The target is a bacterial Rieske domain-containing protein. Its binding site is made of loops that present a histidine, several hydrophobic side chains and exposed backbone.

Target sequence: MVTEMVEEYTKICAEADISEGEVRTFDINGRPIAVAKYEGNIYAVDDICTHDGGDLGEGDVIKGQIQCPRHGARFDLKTGEVTRMPAVFAIETHEVKIVAGEVYVAVPA

The starting design is a helical minibinder of 89 residues: SMQAFIMGIFDYLYESADKGIDPSKEIPIFFEEVKKRGPLDEVKKLLEHQIQLAEELKDADDFDDFMKKNYPAYKKNFSQLLKLIKEAQ

Predicted structure:
């Protein structure tokens, strides 16, 4: 028998409220989460850069990556893995679903 | 924390390359500190990833000339520490 944890989803905004290439920050269950749209897909990652604690929501979306504005570290939006120095440790990603044009993000309480 | 310890070593190696400073004297010291604290396998995997990222800079279209100029030094510095870790295993 396979038991899956049912993750709690939080409704954050309409899908149309996030522009292509835009990053917005939301506080979800006490965690700052950066939410980005890239090539029509919505991604959610931790807002805090693992290099020096910079706010990723203040950065840019570049080729499916989020770039920290402080030293230019980059993370893959899909996997959270480091794609550009000087970051060494990955960031967490969070599941996203779209229901009736509304964006939901799964962040554990 | 262990994460802060590891980041300090990697930052030193990046900054040394950016400034044209040879970290060869510090690298054995870093190796001994990593060995004392016990995260050899973790640091090995992180070094291998950072060396891979440095190789990707060589071919990147959207990286500036400073980063492309410095990638050999980044790779050299990380490879020196990685070599010591591999020799201890």

The site comprises target Thr50, His51 and the stretch from Val82 to Phe89, which the binder meets mainly with helices 1 and 3. Below, residues belong to the binder unless assigned to the target. All structures, and all verdicts on whether a mutation strengthens, weakens or maintains binding, come from computation rather than measurement. Each variant is made from and compared with the baseline, the best design so far, and its mutations are carried forward only if it ranks higher.

## Variant 1: Gln3Ile/His49Tyr

Gln3 in helix 1 rests against target Phe89, while His49 in helix 3 touches target Val82 and hydrogen-bonds to its backbone. What do isoleucine and tyrosine do in their places?

Prediction: The variant ranks lower. Both new residues keep the old contacts, including the hydrogen bond, so the contacts do not explain the loss.

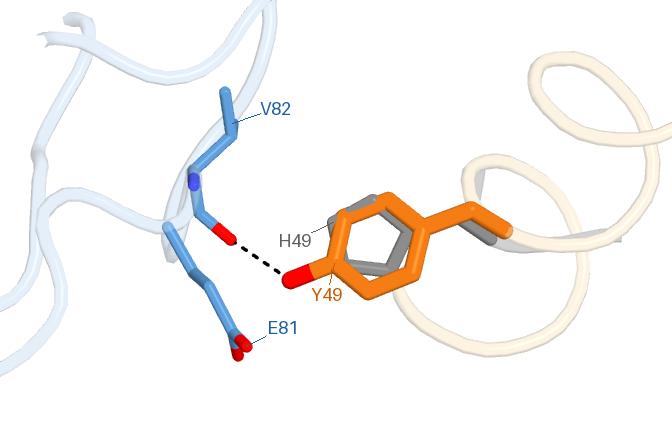
His49Tyr, with the old side chain in gray, the new one in orange and target Glu81 and Val82 in blue. The close-ups each come from a single predicted structure, whose polar contacts are dashed; the description keeps to bonds found in a majority of the models.

## Variant 2: Phe10Leu/Tyr74Phe

Phe10 in helix 1 lies against target Val88, and Tyr74 in helix 4 against target Met85. What happens when the first gives up its ring and the second its hydroxyl?

Prediction: A large predicted loss follows, and the binder can no longer be placed reliably on the target. Either group may support the interface, but their effects cannot be separated here.

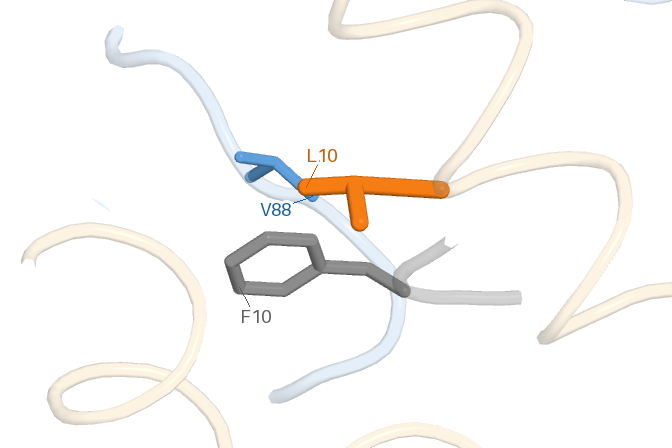
Phe10Leu beside target Val88.

## Variant 3: Met7Gln

Met7 in helix 1 sits among target His51, Val88 and Phe89. How does glutamine, similar in length but polar, fare here?

Prediction: Met7Gln is expected to enhance affinity and enters the baseline. Gln7 gives up target Phe89, still touches target His51 and Val88, and hydrogen-bonds to the backbone of target Pro86 and Val88. Its amide probably satisfies backbone groups that methionine could only cover. Elsewhere, Gln50 now reaches target Val88, and Met67 target Arg84.

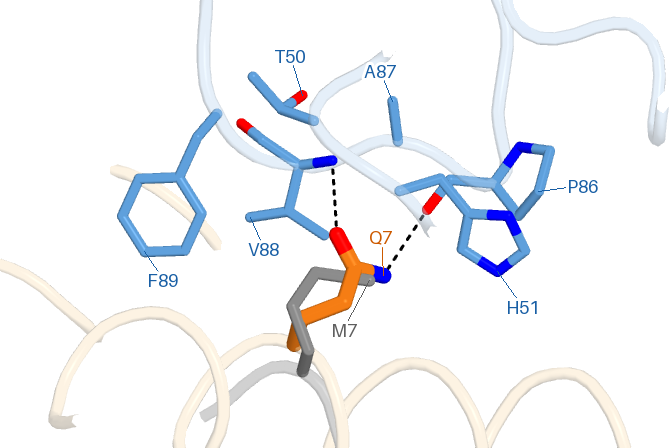
Met7Gln among target His51, Pro86, Val88 and Phe89.

## Variant 4: Glu42Leu

Glu42 in helix 3 only grazes target Phe89. Does a hydrophobic leucine make a difference?

Prediction: The variant ranks about level with the baseline and is not kept. Leu42 finds no lasting target contact, which suggests that this position lies outside the working interface.

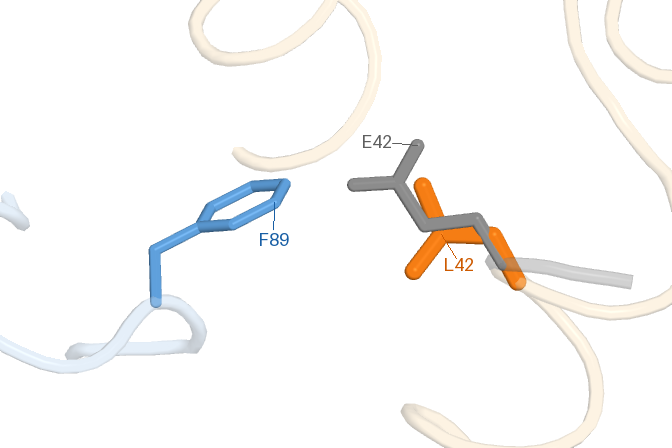
Glu42Leu near target Phe89.

## Variant 5: Gln50Phe/Met67Ile

Gln50 in helix 3 hydrogen-bonds to the backbone of target Ala87 and touches target Val88. Met67, in a loop, leans on target Arg84 and Met85. What comes of placing phenylalanine and isoleucine here?

Prediction: The pair underperforms in silico. Phe50 meets target Val82 and Val88 but cannot form the hydrogen bond, and Ile67 just brushes target Arg84. His49 and Leu53 also lose hold of target Val82, so the ring may be crowding its neighbours.

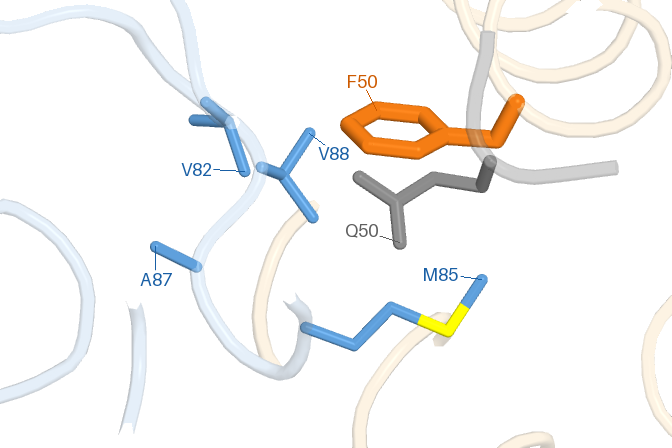
Gln50Phe with target Val82, Met85, Ala87 and Val88.

## Variant 6: Tyr14Met/Asp65Pro

Tyr14 in helix 1 covers target Met85 and Pro86, while the loop residue Asp65 has no stable target contact. How does the design respond to a flexible methionine and a rigid proline?

Prediction: This is a predicted gain, and both mutations join the baseline. Met14 keeps the same partners. Leu57 gains target Met85, and target Arg84 trades its contact with Met67 for one with Leu53 and a salt bridge with Asp62. Methionine may let the surfaces settle together, or proline may steady the loop, but neither is tested alone.

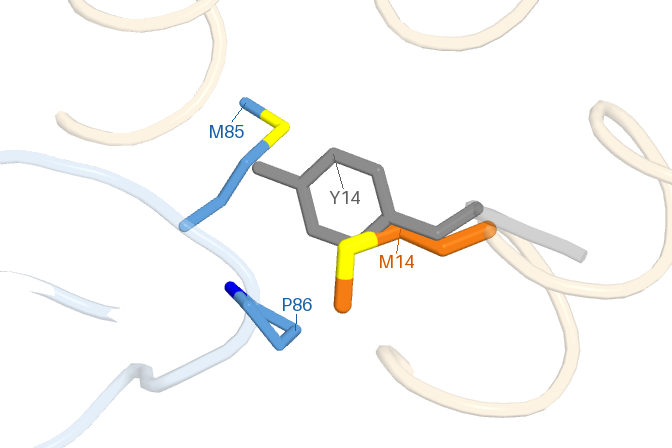
Tyr14Met beside target Met85 and Pro86.

## Variant 7: Met14Trp/Gln50Ile

Met14 lies on target Met85 and Pro86, and Gln50 bonds to the backbone of target Ala87. What is the effect of a bulky tryptophan and a branched isoleucine?

Prediction: Together they are predicted to diminish binding. Trp14 retains only target Met85, and Ile50 touches target Met85 and Val88 without the hydrogen bond. Leu57, Met67 and Tyr74 all lose target Met85, perhaps displaced by the new side chains.

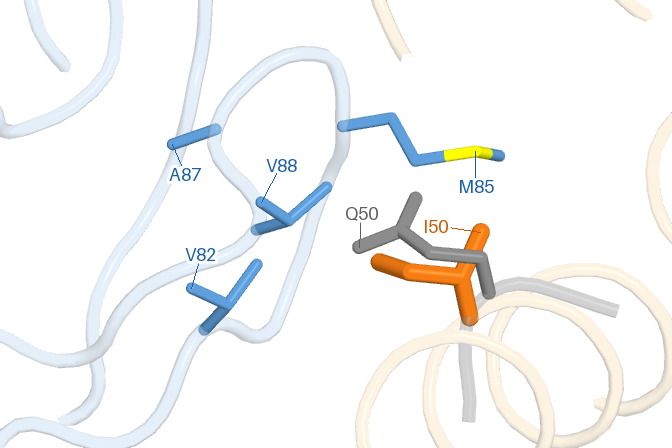
Gln50Ile with target Val82, Met85, Ala87 and Val88.

## Variant 8: Leu53Pro

Leu53 in helix 3 spans target Val82, Thr83 and Arg84. What follows when it becomes proline?

Prediction: The variant ranks far lower. Pro53 makes no persistent target contact, and Gln50 loses its hydrogen bond, although Asp64 gains a salt bridge to target Arg84. Proline lacks both leucine's reach and a backbone NH, so it probably removes packing and distorts the helix.

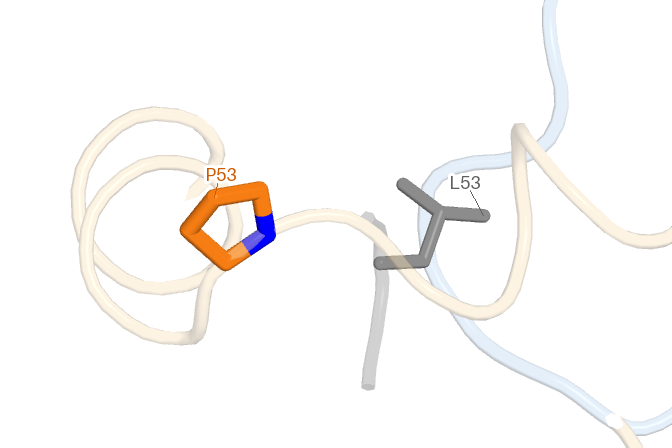
Leu53Pro, with the old binder superimposed on the new pose and no target residue near enough to draw.

## Variant 9: Gln7Leu/Met14Tyr

Gln7 bonds to the backbone of target Pro86 and Val88, and Met14 touches target Met85 and Pro86. How does leucine at 7 perform with tyrosine back at 14?

Prediction: The combination is expected to reduce affinity. Leu7 contacts target Val88 and Phe89 but loses target His51 and both hydrogen bonds, while Tyr14 keeps methionine's partners. The missing bonds are a plausible cause, though tyrosine may contribute.

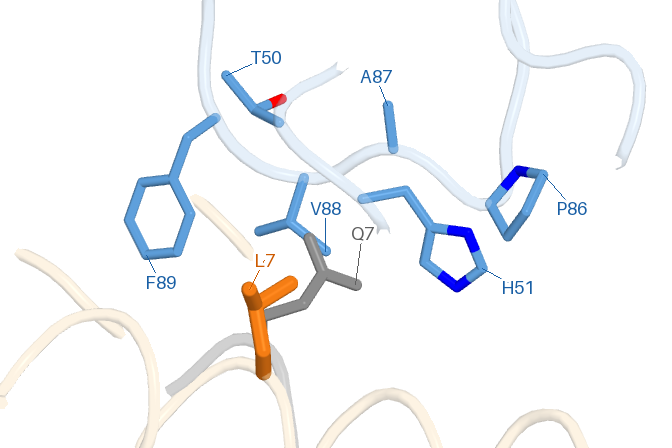
Gln7Leu among target His51, Pro86, Val88 and Phe89.

## Variant 10: Leu46Tyr/Asp61Ile

Leu46 in helix 3 nestles against target Val88 and Phe89, and Asp61 in a loop forms a salt bridge with target Lys63. Where do tyrosine and isoleucine leave the design?

Prediction: It underperforms badly in silico, with no dependable bound arrangement to inspect. Tyrosine may be too large for leucine's space, and isoleucine cannot form a salt bridge, so either could be responsible.

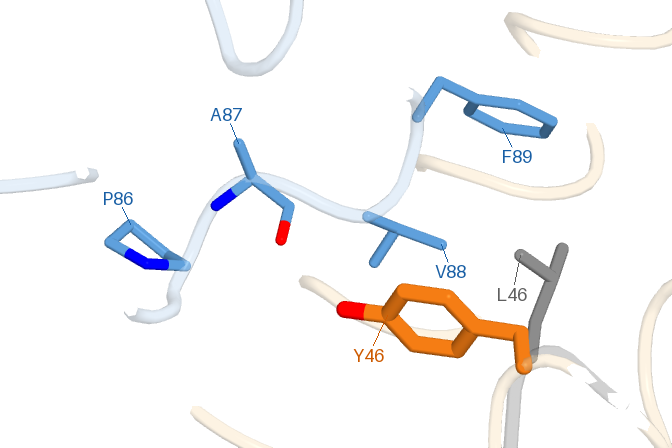
Leu46Tyr, with the variant overlaid on the earlier pose near target Pro86, Ala87, Val88 and Phe89.

## Variant 11: Phe10Trp

Phe10 presses on target Val88. What does the larger ring system of tryptophan do?

Prediction: It is predicted to diminish binding sharply. Trp10 still meets target Val88, but Gln50 shifts from there to target Met85, and Leu53 loses target Arg84. The added bulk may disturb how helix 3 sits. With variant 2, this hints at a space sized for phenylalanine.

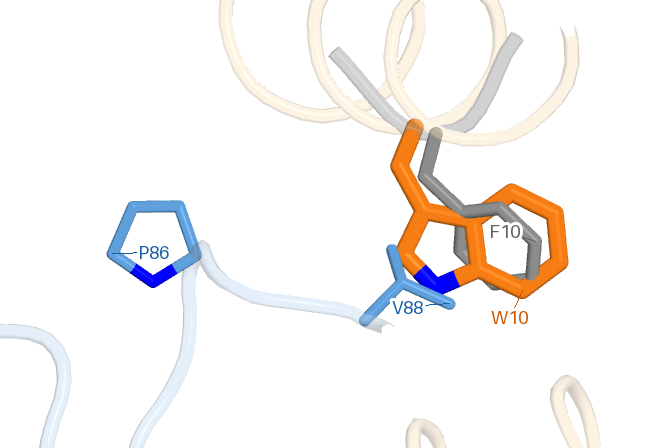
Phe10Trp beside target Pro86 and Val88.

## Variant 12: Leu46Trp/Leu53Ser

Leu46 contacts target Val88 and Phe89, and Leu53 target Val82 through Arg84. What if one grows to tryptophan while the other shrinks to serine?

Prediction: The predicted loss is large. Trp46 keeps both partners, while Ser53 instead touches target Met85 and hydrogen-bonds to its backbone. That bond may be a poor exchange for leucine's broad packing, and tryptophan may also fit awkwardly.

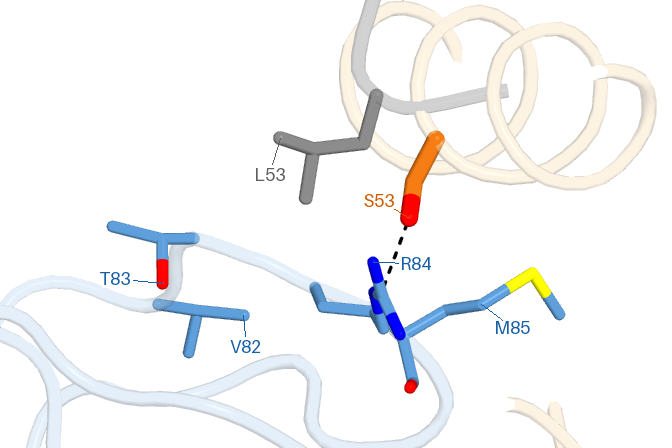
Leu53Ser with target Val82, Thr83, Arg84 and Met85.

## Variant 13: Ala54Tyr

Ala54 in helix 3 makes only glancing contact with target Met85. How does a much longer tyrosine compare?

Prediction: It ranks lower. Tyr54 does not settle on the target, and Gln7, Leu53 and Leu57 lose packing against target Val88, Arg84 and Met85, respectively. Making room for the ring probably shifts the binder.

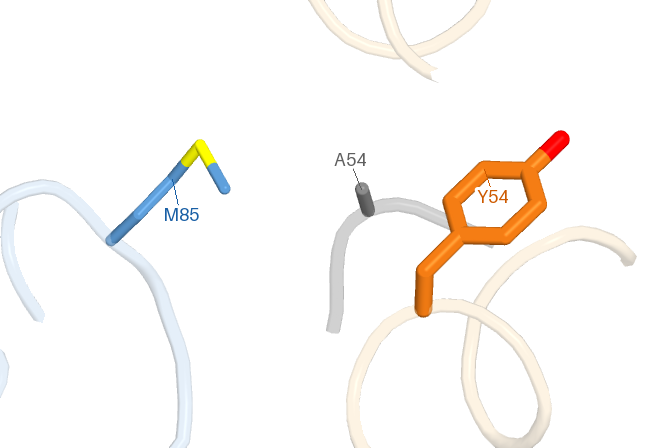
Ala54Tyr near target Met85.

## Variant 14: Asp11Pro/Met14Leu

In helix 1, Asp11 hydrogen-bonds to target His51, and Met14 covers target Met85 and Pro86. What results from proline and leucine at these positions?

Prediction: The pair is expected to reduce affinity greatly. Pro11 hardly reaches target His51, and Leu14 only skims target Pro86. Gln7 exchanges its two backbone bonds for one to target Thr50. A helix bent by proline could explain this, although leucine's share is unknown.

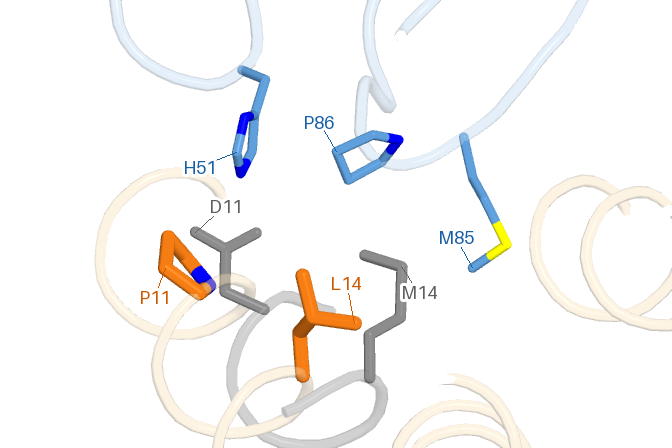
Asp11Pro/Met14Leu with target His51, Met85 and Pro86.

## Variant 15: His49Val/Leu57Asp

In helix 3, His49 holds target Val82 through packing and a backbone hydrogen bond, and Leu57 touches target Met85. How do a short valine and a charged aspartate fare?

Prediction: They underperform in silico. Val49 falls out of contact, while Asp57 forms a salt bridge with target Arg84, which Leu53 no longer touches. The new charge pair apparently does not repay the lost packing and hydrogen bond.

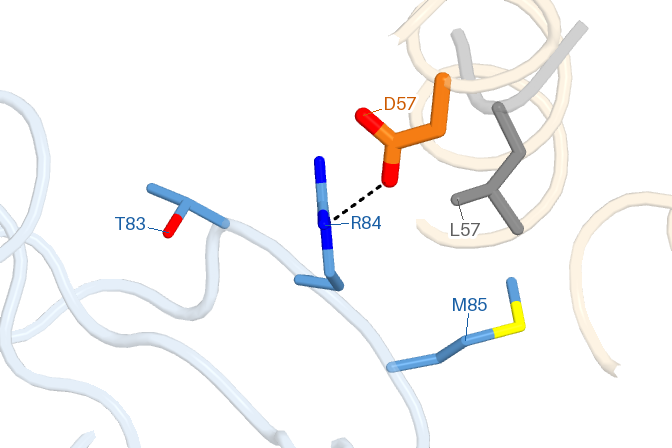
Leu57Asp with target Thr83, Arg84 and Met85.

## Variant 16: Leu57Arg/Asp61Leu

Leu57 rests on target Met85, and Asp61 pairs with target Lys63. What happens when arginine adds a positive charge and leucine removes a negative one?

Prediction: The result is a predicted loss. Neither new residue stays in contact with the target, and Asp62 loses its salt bridges to target Arg74 and Arg84. Although other residues move onto target Met85, this variant and the previous one fit a preference for a nonpolar residue at 57.

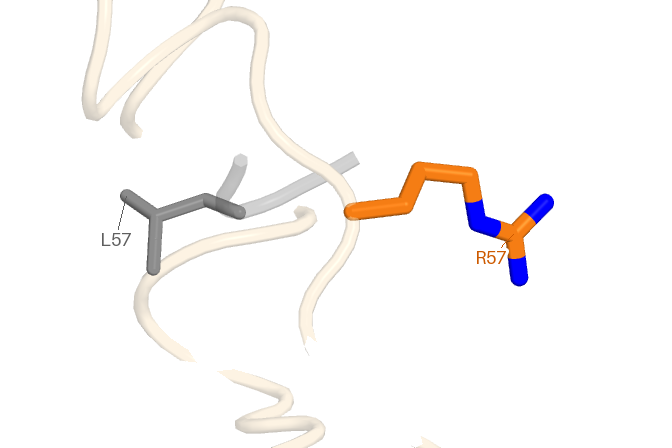
Leu57Arg, with the old binder overlaid on the new pose and no target residue within drawing range.

## Variant 17: Asp62Pro/Met67Arg

Among the loop residues, Asp62 forms salt bridges with target Arg74 and Arg84, and Met67 touches target Met85. What do proline and arginine bring?

Prediction: The variant outperforms the baseline in silico and replaces it. Neither new residue has a lasting target contact. Tyr71 in helix 4 gains target Met85, while Gln50 loses target Val88 and Leu53 loses target Arg84. These contacts do not readily explain the gain, which may reflect a reshaped loop.

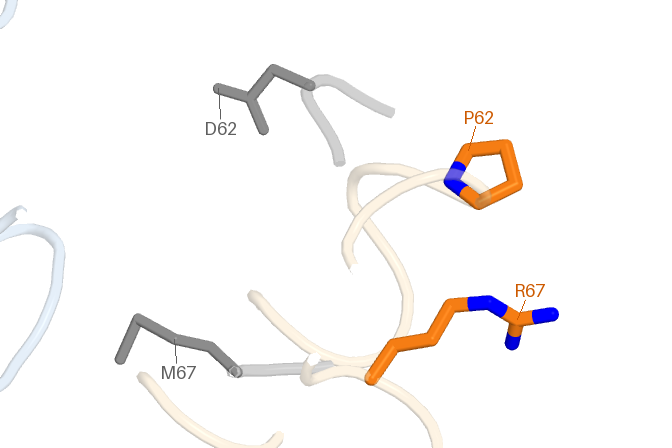
Asp62Pro/Met67Arg, with the old binder superimposed on the new pose and no target residue close enough to show.

## Variant 18: Gln7Met

Gln7 touches target His51 and Val88 and bonds to the backbone of target Pro86 and Val88. With the binder changed elsewhere, how does the original methionine compare?

Prediction: It ranks far lower. Met7 contacts target His51 and Phe89 but forms neither hydrogen bond. This single mutation, in line with variants 3 and 9, suggests that the amide is what suits the position.

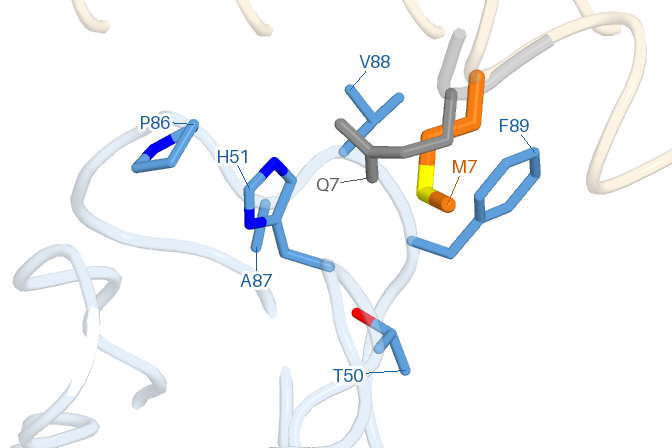
Gln7Met among target His51, Pro86, Val88 and Phe89.

## What the predictions favor

The best design is variant 17, which carries Met7Gln/Tyr14Met/Asp62Pro/Asp65Pro/Met67Arg. It ranks far higher than the start, and its interface is modelled with confidence.

Final sequence: SMQAFIQGIFDYLMESADKGIDPSKEIPIFFEEVKKRGPLDEVKKLLEHQIQLAEELKDADPFDPFRKKNYPAYKKNFSQLLKLIKEAQ

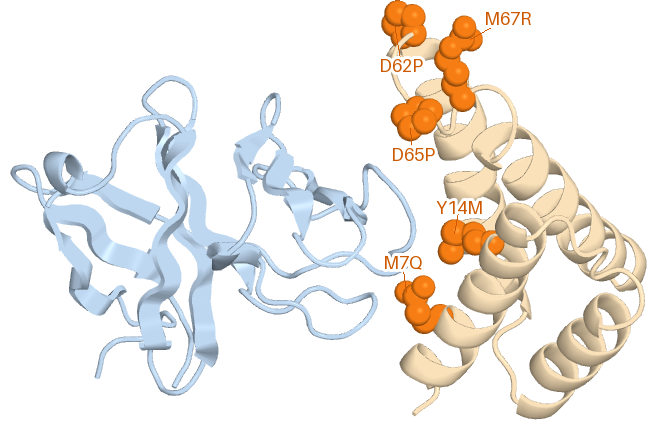
The final complex, with the target in pale blue, the binder in pale orange and side chains that differ from the start as orange spheres.

The predictions favor a binder that hydrogen-bonds to the target's exposed loop backbone. The clearest case is glutamine at 7, bonded to target Pro86 and Val88. Gln50 and His49 likewise engage the backbone of target Ala87 and Val82, and Asp11 bonds to target His51, though these three are changed only in paired mutations.

Around those bonds, the predictions favor hydrophobic side chains of matched size: Phe10 and Leu46 on target Val88, Ile6 and Leu46 on target Phe89, and Leu53 on target Val82 and Thr83. Met14, Leu57, Tyr71 and Tyr74 surround target Met85, and nearby position 54 does better as alanine than as tyrosine.

The changes to avoid, by these predictions, are larger aromatics at 10 and 46, nonpolar replacements for the glutamines at 7 and 50, charge at 57, and proline within the contacting helices. Proline is accommodated in the loop at 62 and 65, and salt bridges at the rim appear to matter less than backbone hydrogen bonds and close packing at the centre.